An acidic helix beside a β-strand poses a mixed chemical problem for a binder. Carboxylates need water or polar partners, backbone groups need well-aligned hydrogen bonds, and the nonpolar patches among them need side chains of a suitable shape. This site on bacterial DSBA oxidoreductase presents all of these, and the binder facing it is an 82-residue minibinder. Every structure and binding change described here is a computed prediction, with no measurement behind it.

Target sequence: MIEEYSDFQCPACKQFYPTLKQILQEFPGQVKLVYNDFPLRTIHPNGAAAAEAGQCAFAQDAFWEYHDLLFQRQSVWSPELELDPIFTGYAVELGLDEATFSACLASDSTVASITEDEAEANQASVNSTPTIFVNGERMIGPSYDDLRAKVAEQLGQ

Starting binder: QNLAMVTLPDGTEYIVLGARPEDDSLNMLVRRVSDGKPFLAIEYEDKNGEIAYDLYPISEEEFQRKIEEFREAKLNRKGVTR

In the starting model, the binder's second strand, including Val16, Leu17, Ala19 and Pro21, lies along the target helix that spans Ala112 to Gln123. The binder's own helix presents Arg71, Lys74, Arg77 and Lys78 to target carboxylates, and its tail runs beside target Gly29 to Leu33. Each design is a single mutation of the running best, which begins as this starting binder.

Predicted binding affinity with serine in place of Val16 turns out much lower. The binder's valine rests against target Ala119 while its backbone hydrogen-bonds to target Asn122. The serine variant cannot be placed reliably on the target, so it has no contacts to compare. Serine is more polar than valine and less inclined to form a strand, and either property could unsettle this segment.

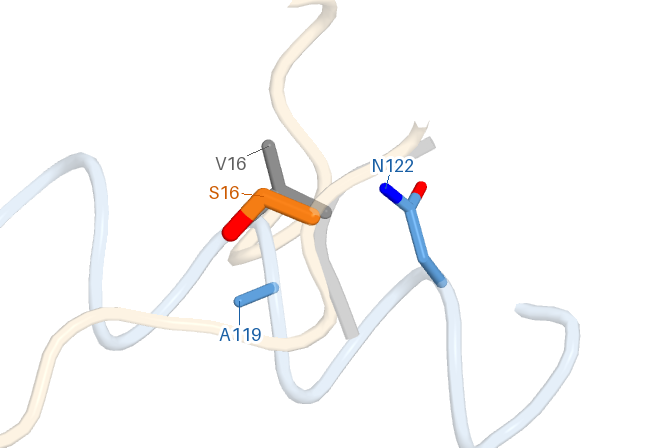
Serine in place of binder Val16, overlaid on the earlier pose, with the old side chain gray, the new one orange, and target Ala119 and Asn122 blue. Here and below, any dashes link polar atoms that lie close in one sampled model; the text goes by what most predictions agree on, which may be fewer bonds.

Tyrosine in place of Val16 is flagged for a large predicted loss of affinity. Again no dependable bound arrangement emerges. Tyrosine is comfortable in strands, so strand preference alone cannot explain both results. The position may favor valine's compact, nonpolar shape next to target Ala119.

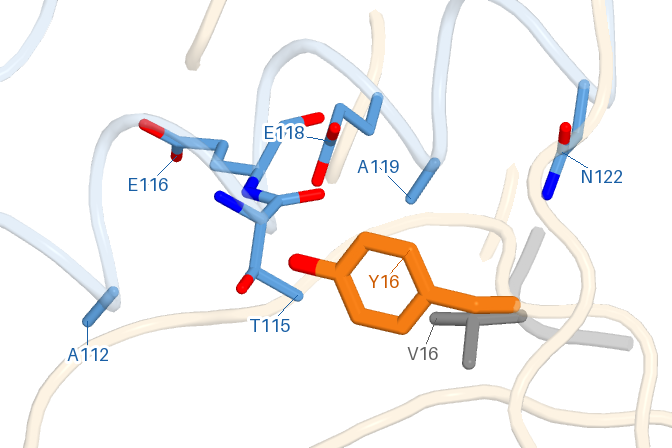
Tyrosine in place of binder Val16, overlaid on the earlier pose near target Thr115, Glu118, Ala119 and Asn122.

The binder is altered by valine in place of Leu26, and its modelled grip stays about as it was. From the binder's third strand, leucine reaches target Ala112 and Thr115, while the shorter valine reaches only Ala112. The contact with Thr115 therefore seems to contribute little. With no clear gain, the running best keeps leucine.

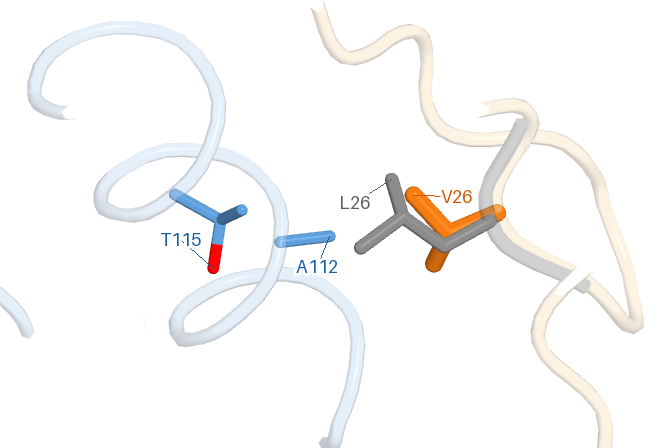
Valine in place of binder Leu26, with target Ala112 and Thr115.

Judged against the running best, isoleucine in place of Leu17 confers weaker predicted binding. Leucine lies against target Asn122 and Gln123, and isoleucine retains only the contact with Gln123. The two side chains are isomers, which points to shape: branching closer to the backbone appears to cover this end of the target helix less well.

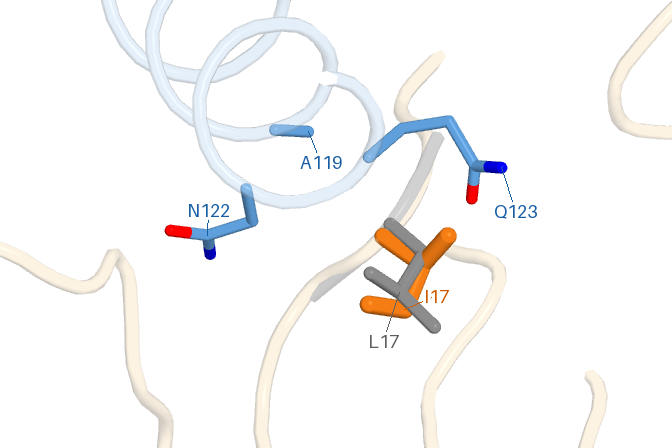
Isoleucine in place of binder Leu17, with target Ala119, Asn122 and Gln123.

With phenylalanine in place of Leu75, computed affinity comes out far lower. This leucine on the binder's helix nestles against target Met1 and Val34. Phenylalanine keeps those partners and also meets target Glu3. The ring may crowd a carboxylate that forms a salt bridge with binder Arg71, though the contacts alone do not explain so large a drop.

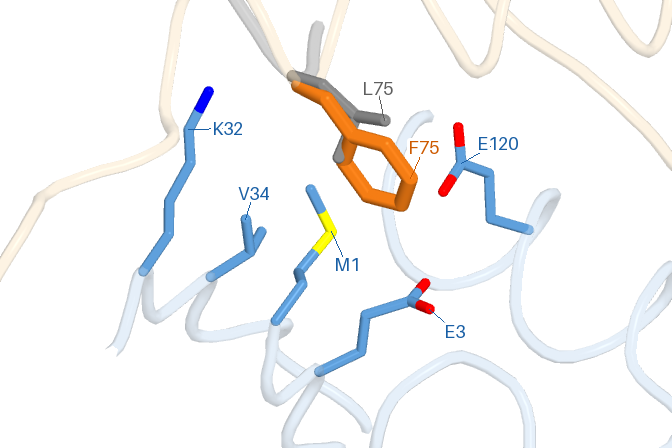
Phenylalanine in place of binder Leu75, with target Met1, Glu3 and Val34.

For asparagine in place of Ala19, the prediction flags a steep loss of affinity. Alanine's methyl group sits against target Thr115 and Glu116, where the binder's strand meets the target helix. The variant yields no trustworthy complex. A plausible reading is that a larger, polar amide finds neither room nor hydrogen-bond partners there.

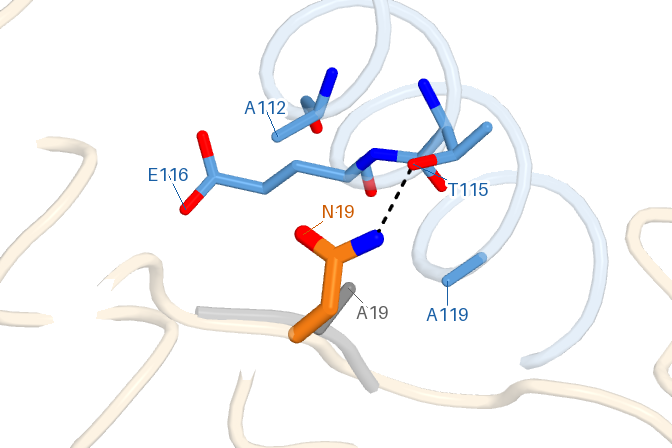
Asparagine in place of binder Ala19, with target Ala112, Thr115, Glu116 and Ala119.

The binder takes tyrosine in place of Lys78, and its predicted hold loosens greatly. Lysine, at the end of the binder's helix, forms a salt bridge with target Asp117 and a hydrogen bond to the backbone of target Tyr35. The uncharged tyrosine exchanges these for contact with target Phe58.

The binder's tail suffers too: Val80 loses its backbone pairing with target Leu33, Thr81 leaves target Gly29, and Arg82 leaves target Leu24. The lysine probably helps to position the segment that follows it.

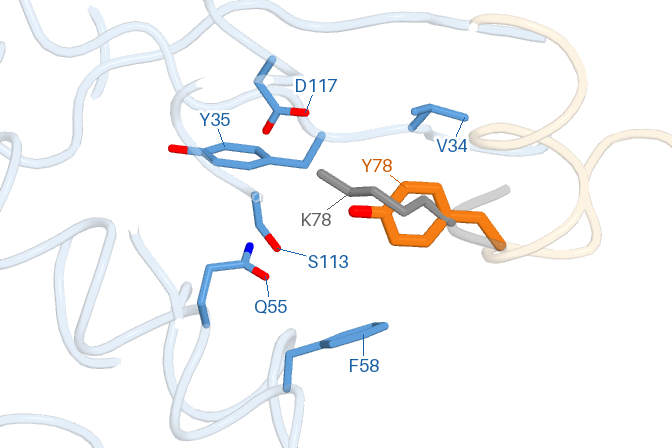
Tyrosine in place of binder Lys78, with target Tyr35, Phe58 and Asp117.

Compared with the running best, glutamate in place of Gly79 gives much weaker modelled binding. The glycine, at the start of the binder's tail, only grazes target Lys32, Leu33 and Val34. Glutamate settles against Lys32 and Val34, and its backbone hydrogen-bonds to target Trp64.

Locally that looks attractive, but distant contacts change. Binder Asn2 trades target Phe38 and Pro39 for Thr42, binder Asn76 meets target Phe58, and binder Val16 leaves target Ala119. Glycine may allow a backbone turn that lets the tail and body of the binder fit at the same time.

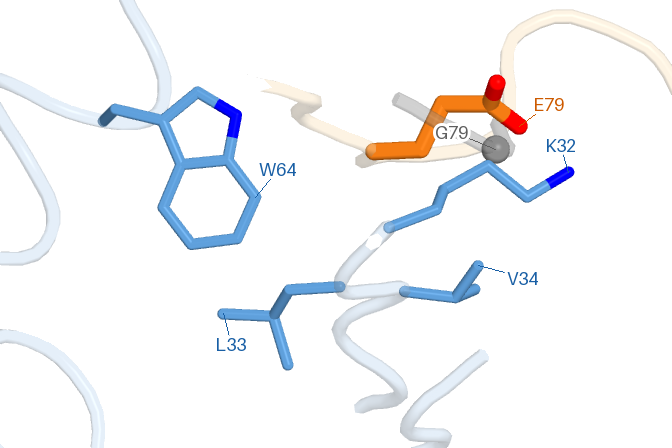
Glutamate in place of binder Gly79, with target Lys32, Leu33, Val34 and Trp64.

Expected affinity with phenylalanine in place of Ala19 turns out lower. The ring keeps alanine's contacts with target Thr115 and Glu116 and adds Ala112, while binder Pro21 gains target Glu116 and binder Thr81 gains target Trp64. In exchange, binder Val16 and Leu26 lose touch with target Ala119 and Thr115, respectively, and binder Val80 loses its backbone bond to target Leu33. Making room for the ring seems to cost more than it returns.

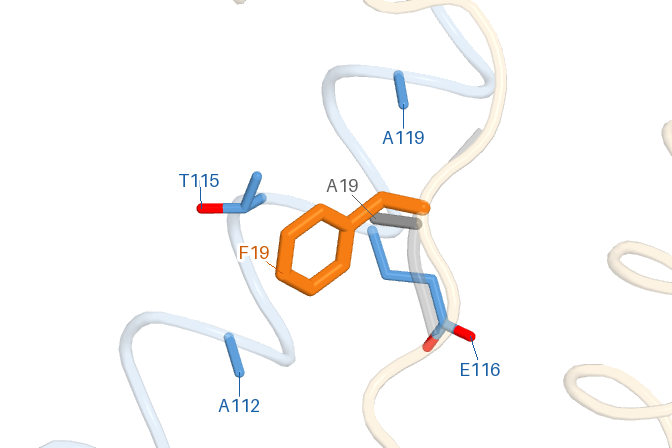
Phenylalanine in place of binder Ala19, with target Ala112, Thr115, Glu116 and Ala119.

Isoleucine in place of Pro21 is flagged for a predicted gain in affinity. Both residues lean on target Ala112, and binder Leu26 gives up its contact with target Thr115, so the contacts do not account for the improvement. The cause may lie in the binder's strand: proline lacks a backbone NH and restricts the chain, whereas isoleucine readily adopts an extended shape. This design becomes the running best, and Ile21 is carried forward.

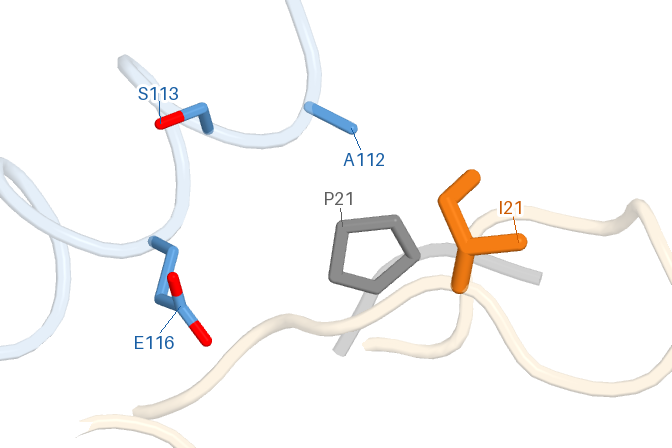
Isoleucine in place of binder Pro21, with target Ala112, Ser113 and Glu116.

The binder is next altered by threonine in place of Ala19, which sharply loosens its computed grip. Threonine still touches target Glu116 but loses Thr115. Binder Ile21 and Leu26 both come away from target Ala112, and binder Lys78 loses its hydrogen bond to target Tyr35. New contacts from binder Asn2 to target Arg41 and binder Leu3 to target Asn122 do not compensate. Even a small branched side chain appears to shift the strand on the target helix.

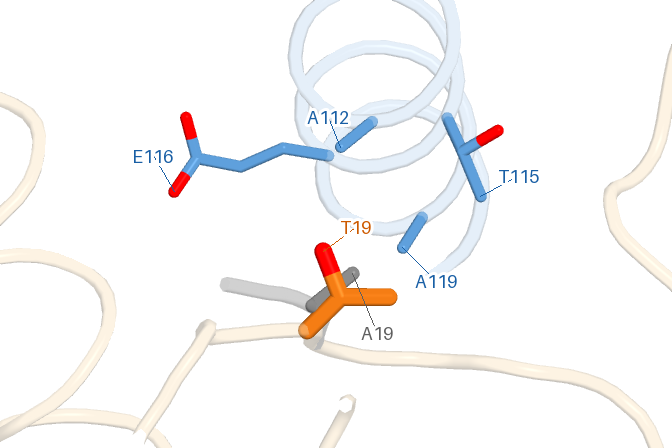
Threonine in place of binder Ala19, with target Ala112, Thr115, Glu116 and Ala119.

Set against the running best, arginine in place of Ala19 confers greatly diminished predicted binding. A positive charge might seem a natural partner for target Glu116, which the alanine touches along with Thr115, yet the variant has no reliable docked position. Arginine is probably too large for this spot, whatever its charge could offer.

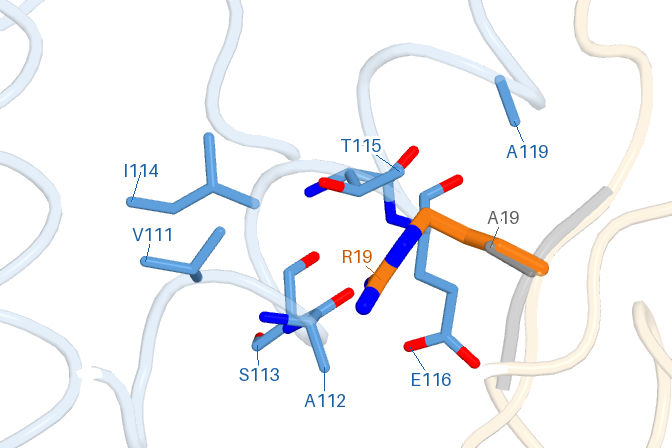
Arginine in place of binder Ala19, overlaid on the earlier pose near target Ala112, Thr115, Glu116 and Ala119.

Modelled affinity with asparagine in place of Ala4 comes out lower. In the binder's N-terminal loop, either residue rests on target Glu118 and hydrogen-bonds through its backbone to target Asn122. The unchanged contacts leave the loss unexplained, although the amide may shed some water without gaining a partner.

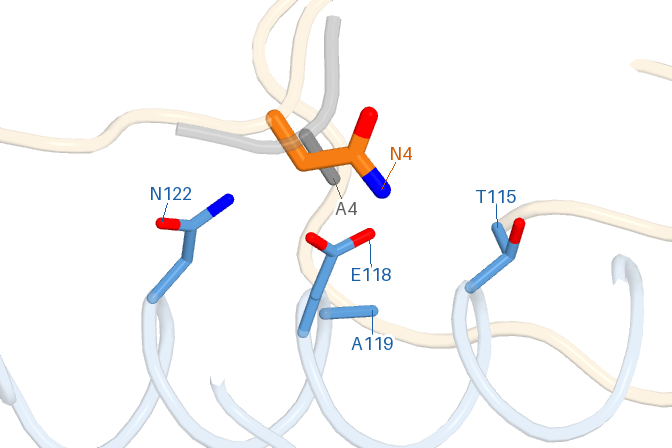
Asparagine in place of binder Ala4, with target Thr115, Glu118, Ala119 and Asn122.

For glycine in place of Ala4, the prediction flags a large drop in affinity. Both the packing against target Glu118 and the backbone hydrogen bond to target Asn122 disappear, leaving only a faint brush with Asn122. Alanine's methyl group likely supplies contact surface and also steadies the loop so that its backbone can bond.

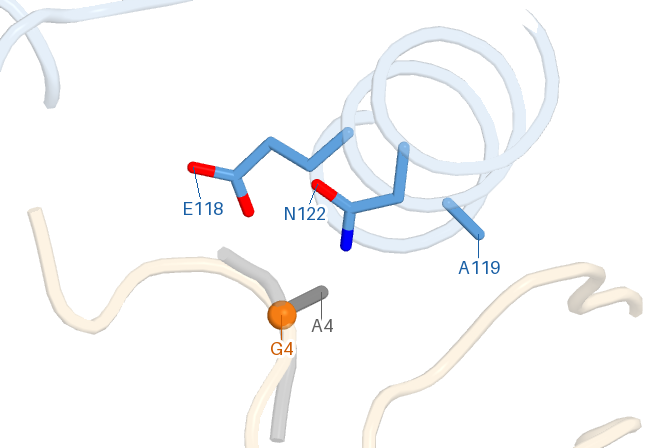
Glycine in place of binder Ala4, with target Glu118, Ala119 and Asn122.

The binder, now carrying Ile21, again receives tyrosine in place of Val16, and its predicted grip is much looser. This time a bound structure is available to read. Tyrosine keeps valine's backbone bond to target Asn122, lies against target Thr115, Glu118 and Ala119, and hydrogen-bonds to Glu118. Far away, binder Arg82 loses target Trp64. The richer local contacts do not explain the decline, but the ring's bulk may strain the overall fit.

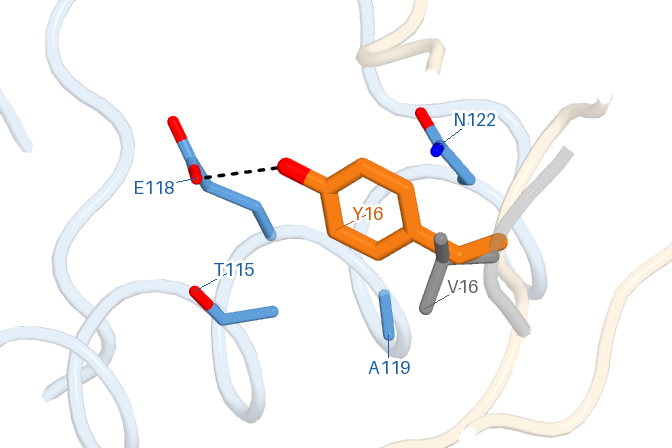
Tyrosine in place of binder Val16, with target Thr115, Glu118, Ala119 and Asn122.

Judged against the running best, methionine in place of Arg82 confers improved predicted binding. At the binder's C-terminus, arginine lies among target Leu24, Leu33 and Trp64, a hydrophobic setting for a charged group. Methionine keeps these neighbors and the backbone pairing with target Val31, though the backbone bonds to target Gly29 and Gln30 go. A flexible, uncharged side chain presumably suits the patch well enough to outweigh that loss. Met82 joins Ile21 in the running best.

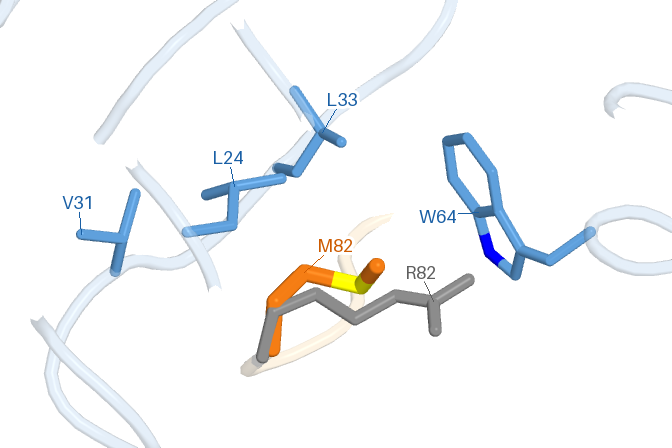
Methionine in place of binder Arg82, with target Leu24, Val31, Leu33 and Trp64.

With phenylalanine in place of Leu17, predicted affinity turns out lower. In the current running best, the leucine touches target Asn122 and Gln123, and its backbone also hydrogen-bonds to Gln123. Phenylalanine keeps the packing but loses that bond. Binder Val16 gains contact with target Ala119, and binder Arg71 with target Glu120, suggesting that the ring nudges the binder into a different and less favorable seat.

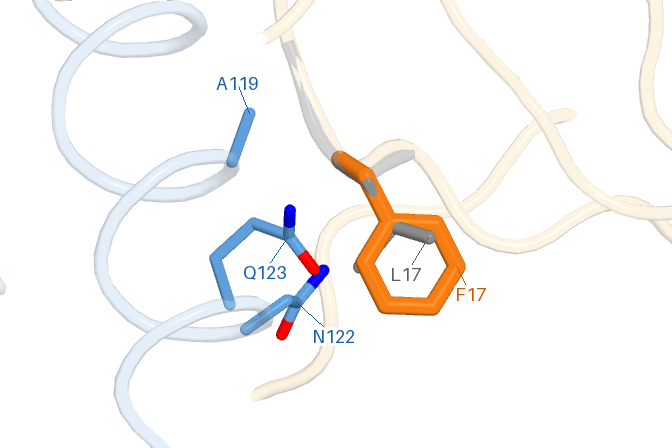
Phenylalanine in place of binder Leu17, with target Ala119, Asn122 and Gln123.

Isoleucine in place of Ala19 is flagged for a large loss of computed affinity. It touches target Thr115 and Glu116 just as alanine does. Along the strand, binder Val16 gains target Ala119, while binder Leu17 loses its backbone bond to target Gln123. Since polar, charged, aromatic and aliphatic replacements all fare worse than alanine, size is the likeliest common cause, though the milder result with phenylalanine suggests that shape matters too.

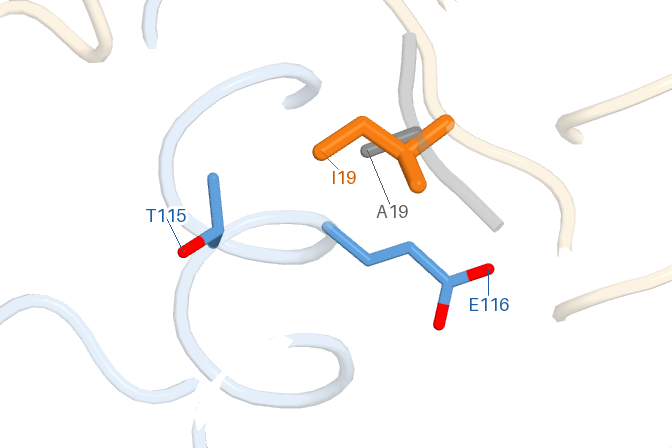
Isoleucine in place of binder Ala19, with target Thr115 and Glu116.

The binder is altered by leucine in place of Arg77, and its modelled hold weakens greatly. Arginine reaches from the binder's helix to form a salt bridge with target Glu116. Leucine cannot pair with that charge and merely skims target Phe58. The hydrogen bonds from binder Leu17 to target Gln123 and from binder Lys78 to target Tyr35 also vanish, so the salt bridge may help align the wider interface.

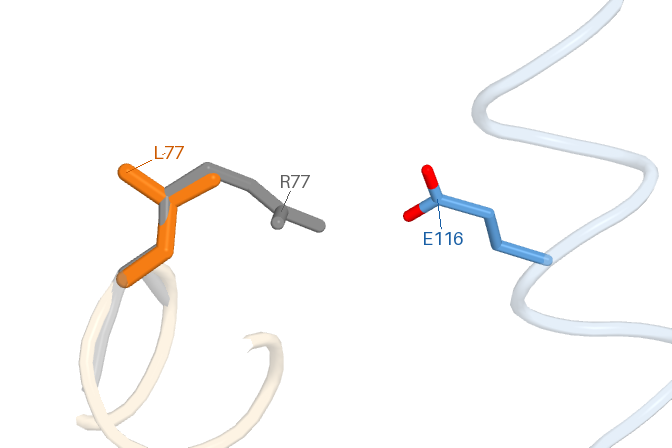
Leucine in place of binder Arg77, with target Glu116.

The best design overall carries isoleucine in place of Pro21 and methionine in place of Arg82. It is predicted to bind far better than the starting binder, and its interface is modelled with confidence.

Final binder: QNLAMVTLPDGTEYIVLGARIEDDSLNMLVRRVSDGKPFLAIEYEDKNGEIAYDLYPISEEEFQRKIEEFREAKLNRKGVTM

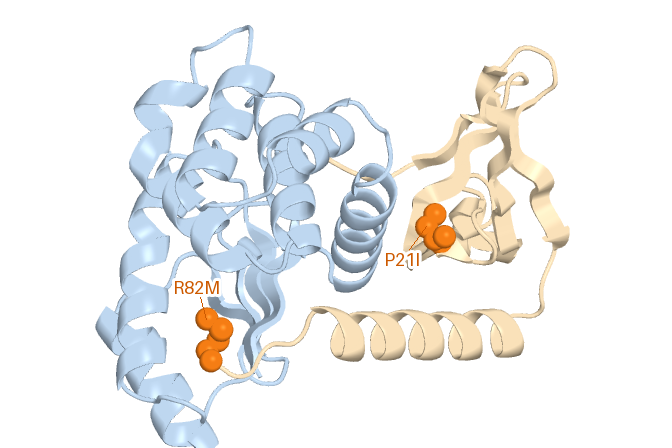
The whole final complex, with the target pale blue, the binder pale orange, and the changed binder side chains Ile21 and Met82 as orange spheres.

For this target, the predictions favor a binder that brings long, positive side chains to the carboxylates. Binder Arg77 pairs with target Glu116 and binder Lys78 with target Asp117, and the uncharged replacement tried at each is very costly. Binder Arg71 and Lys74 extend that network to target Glu3 and Glu120, though neither is tested by mutation. Where the tail meets target Leu24, Leu33 and Trp64, nonpolar methionine is preferred to arginine at binder position 82. Leading into that tail, the models favor leucine at 75 and flexible glycine at 79.

Along the target helix, they favor a close fit that preserves the binder's backbone hydrogen bonds to target Asn122 and Gln123. On the binder, that means alanine at 4 and 19, valine at 16, leucine at 17 and isoleucine at 21, while 26 accepts leucine or valine. They disfavor enlarging Ala19, removing or extending the methyl group of Ala4, serine at 16, isoleucine at 17, and aromatic rings at 16, 17 or 75. A larger side chain often touches more of this target while predicted binding falls, so any new contact has to be weighed against what it displaces elsewhere.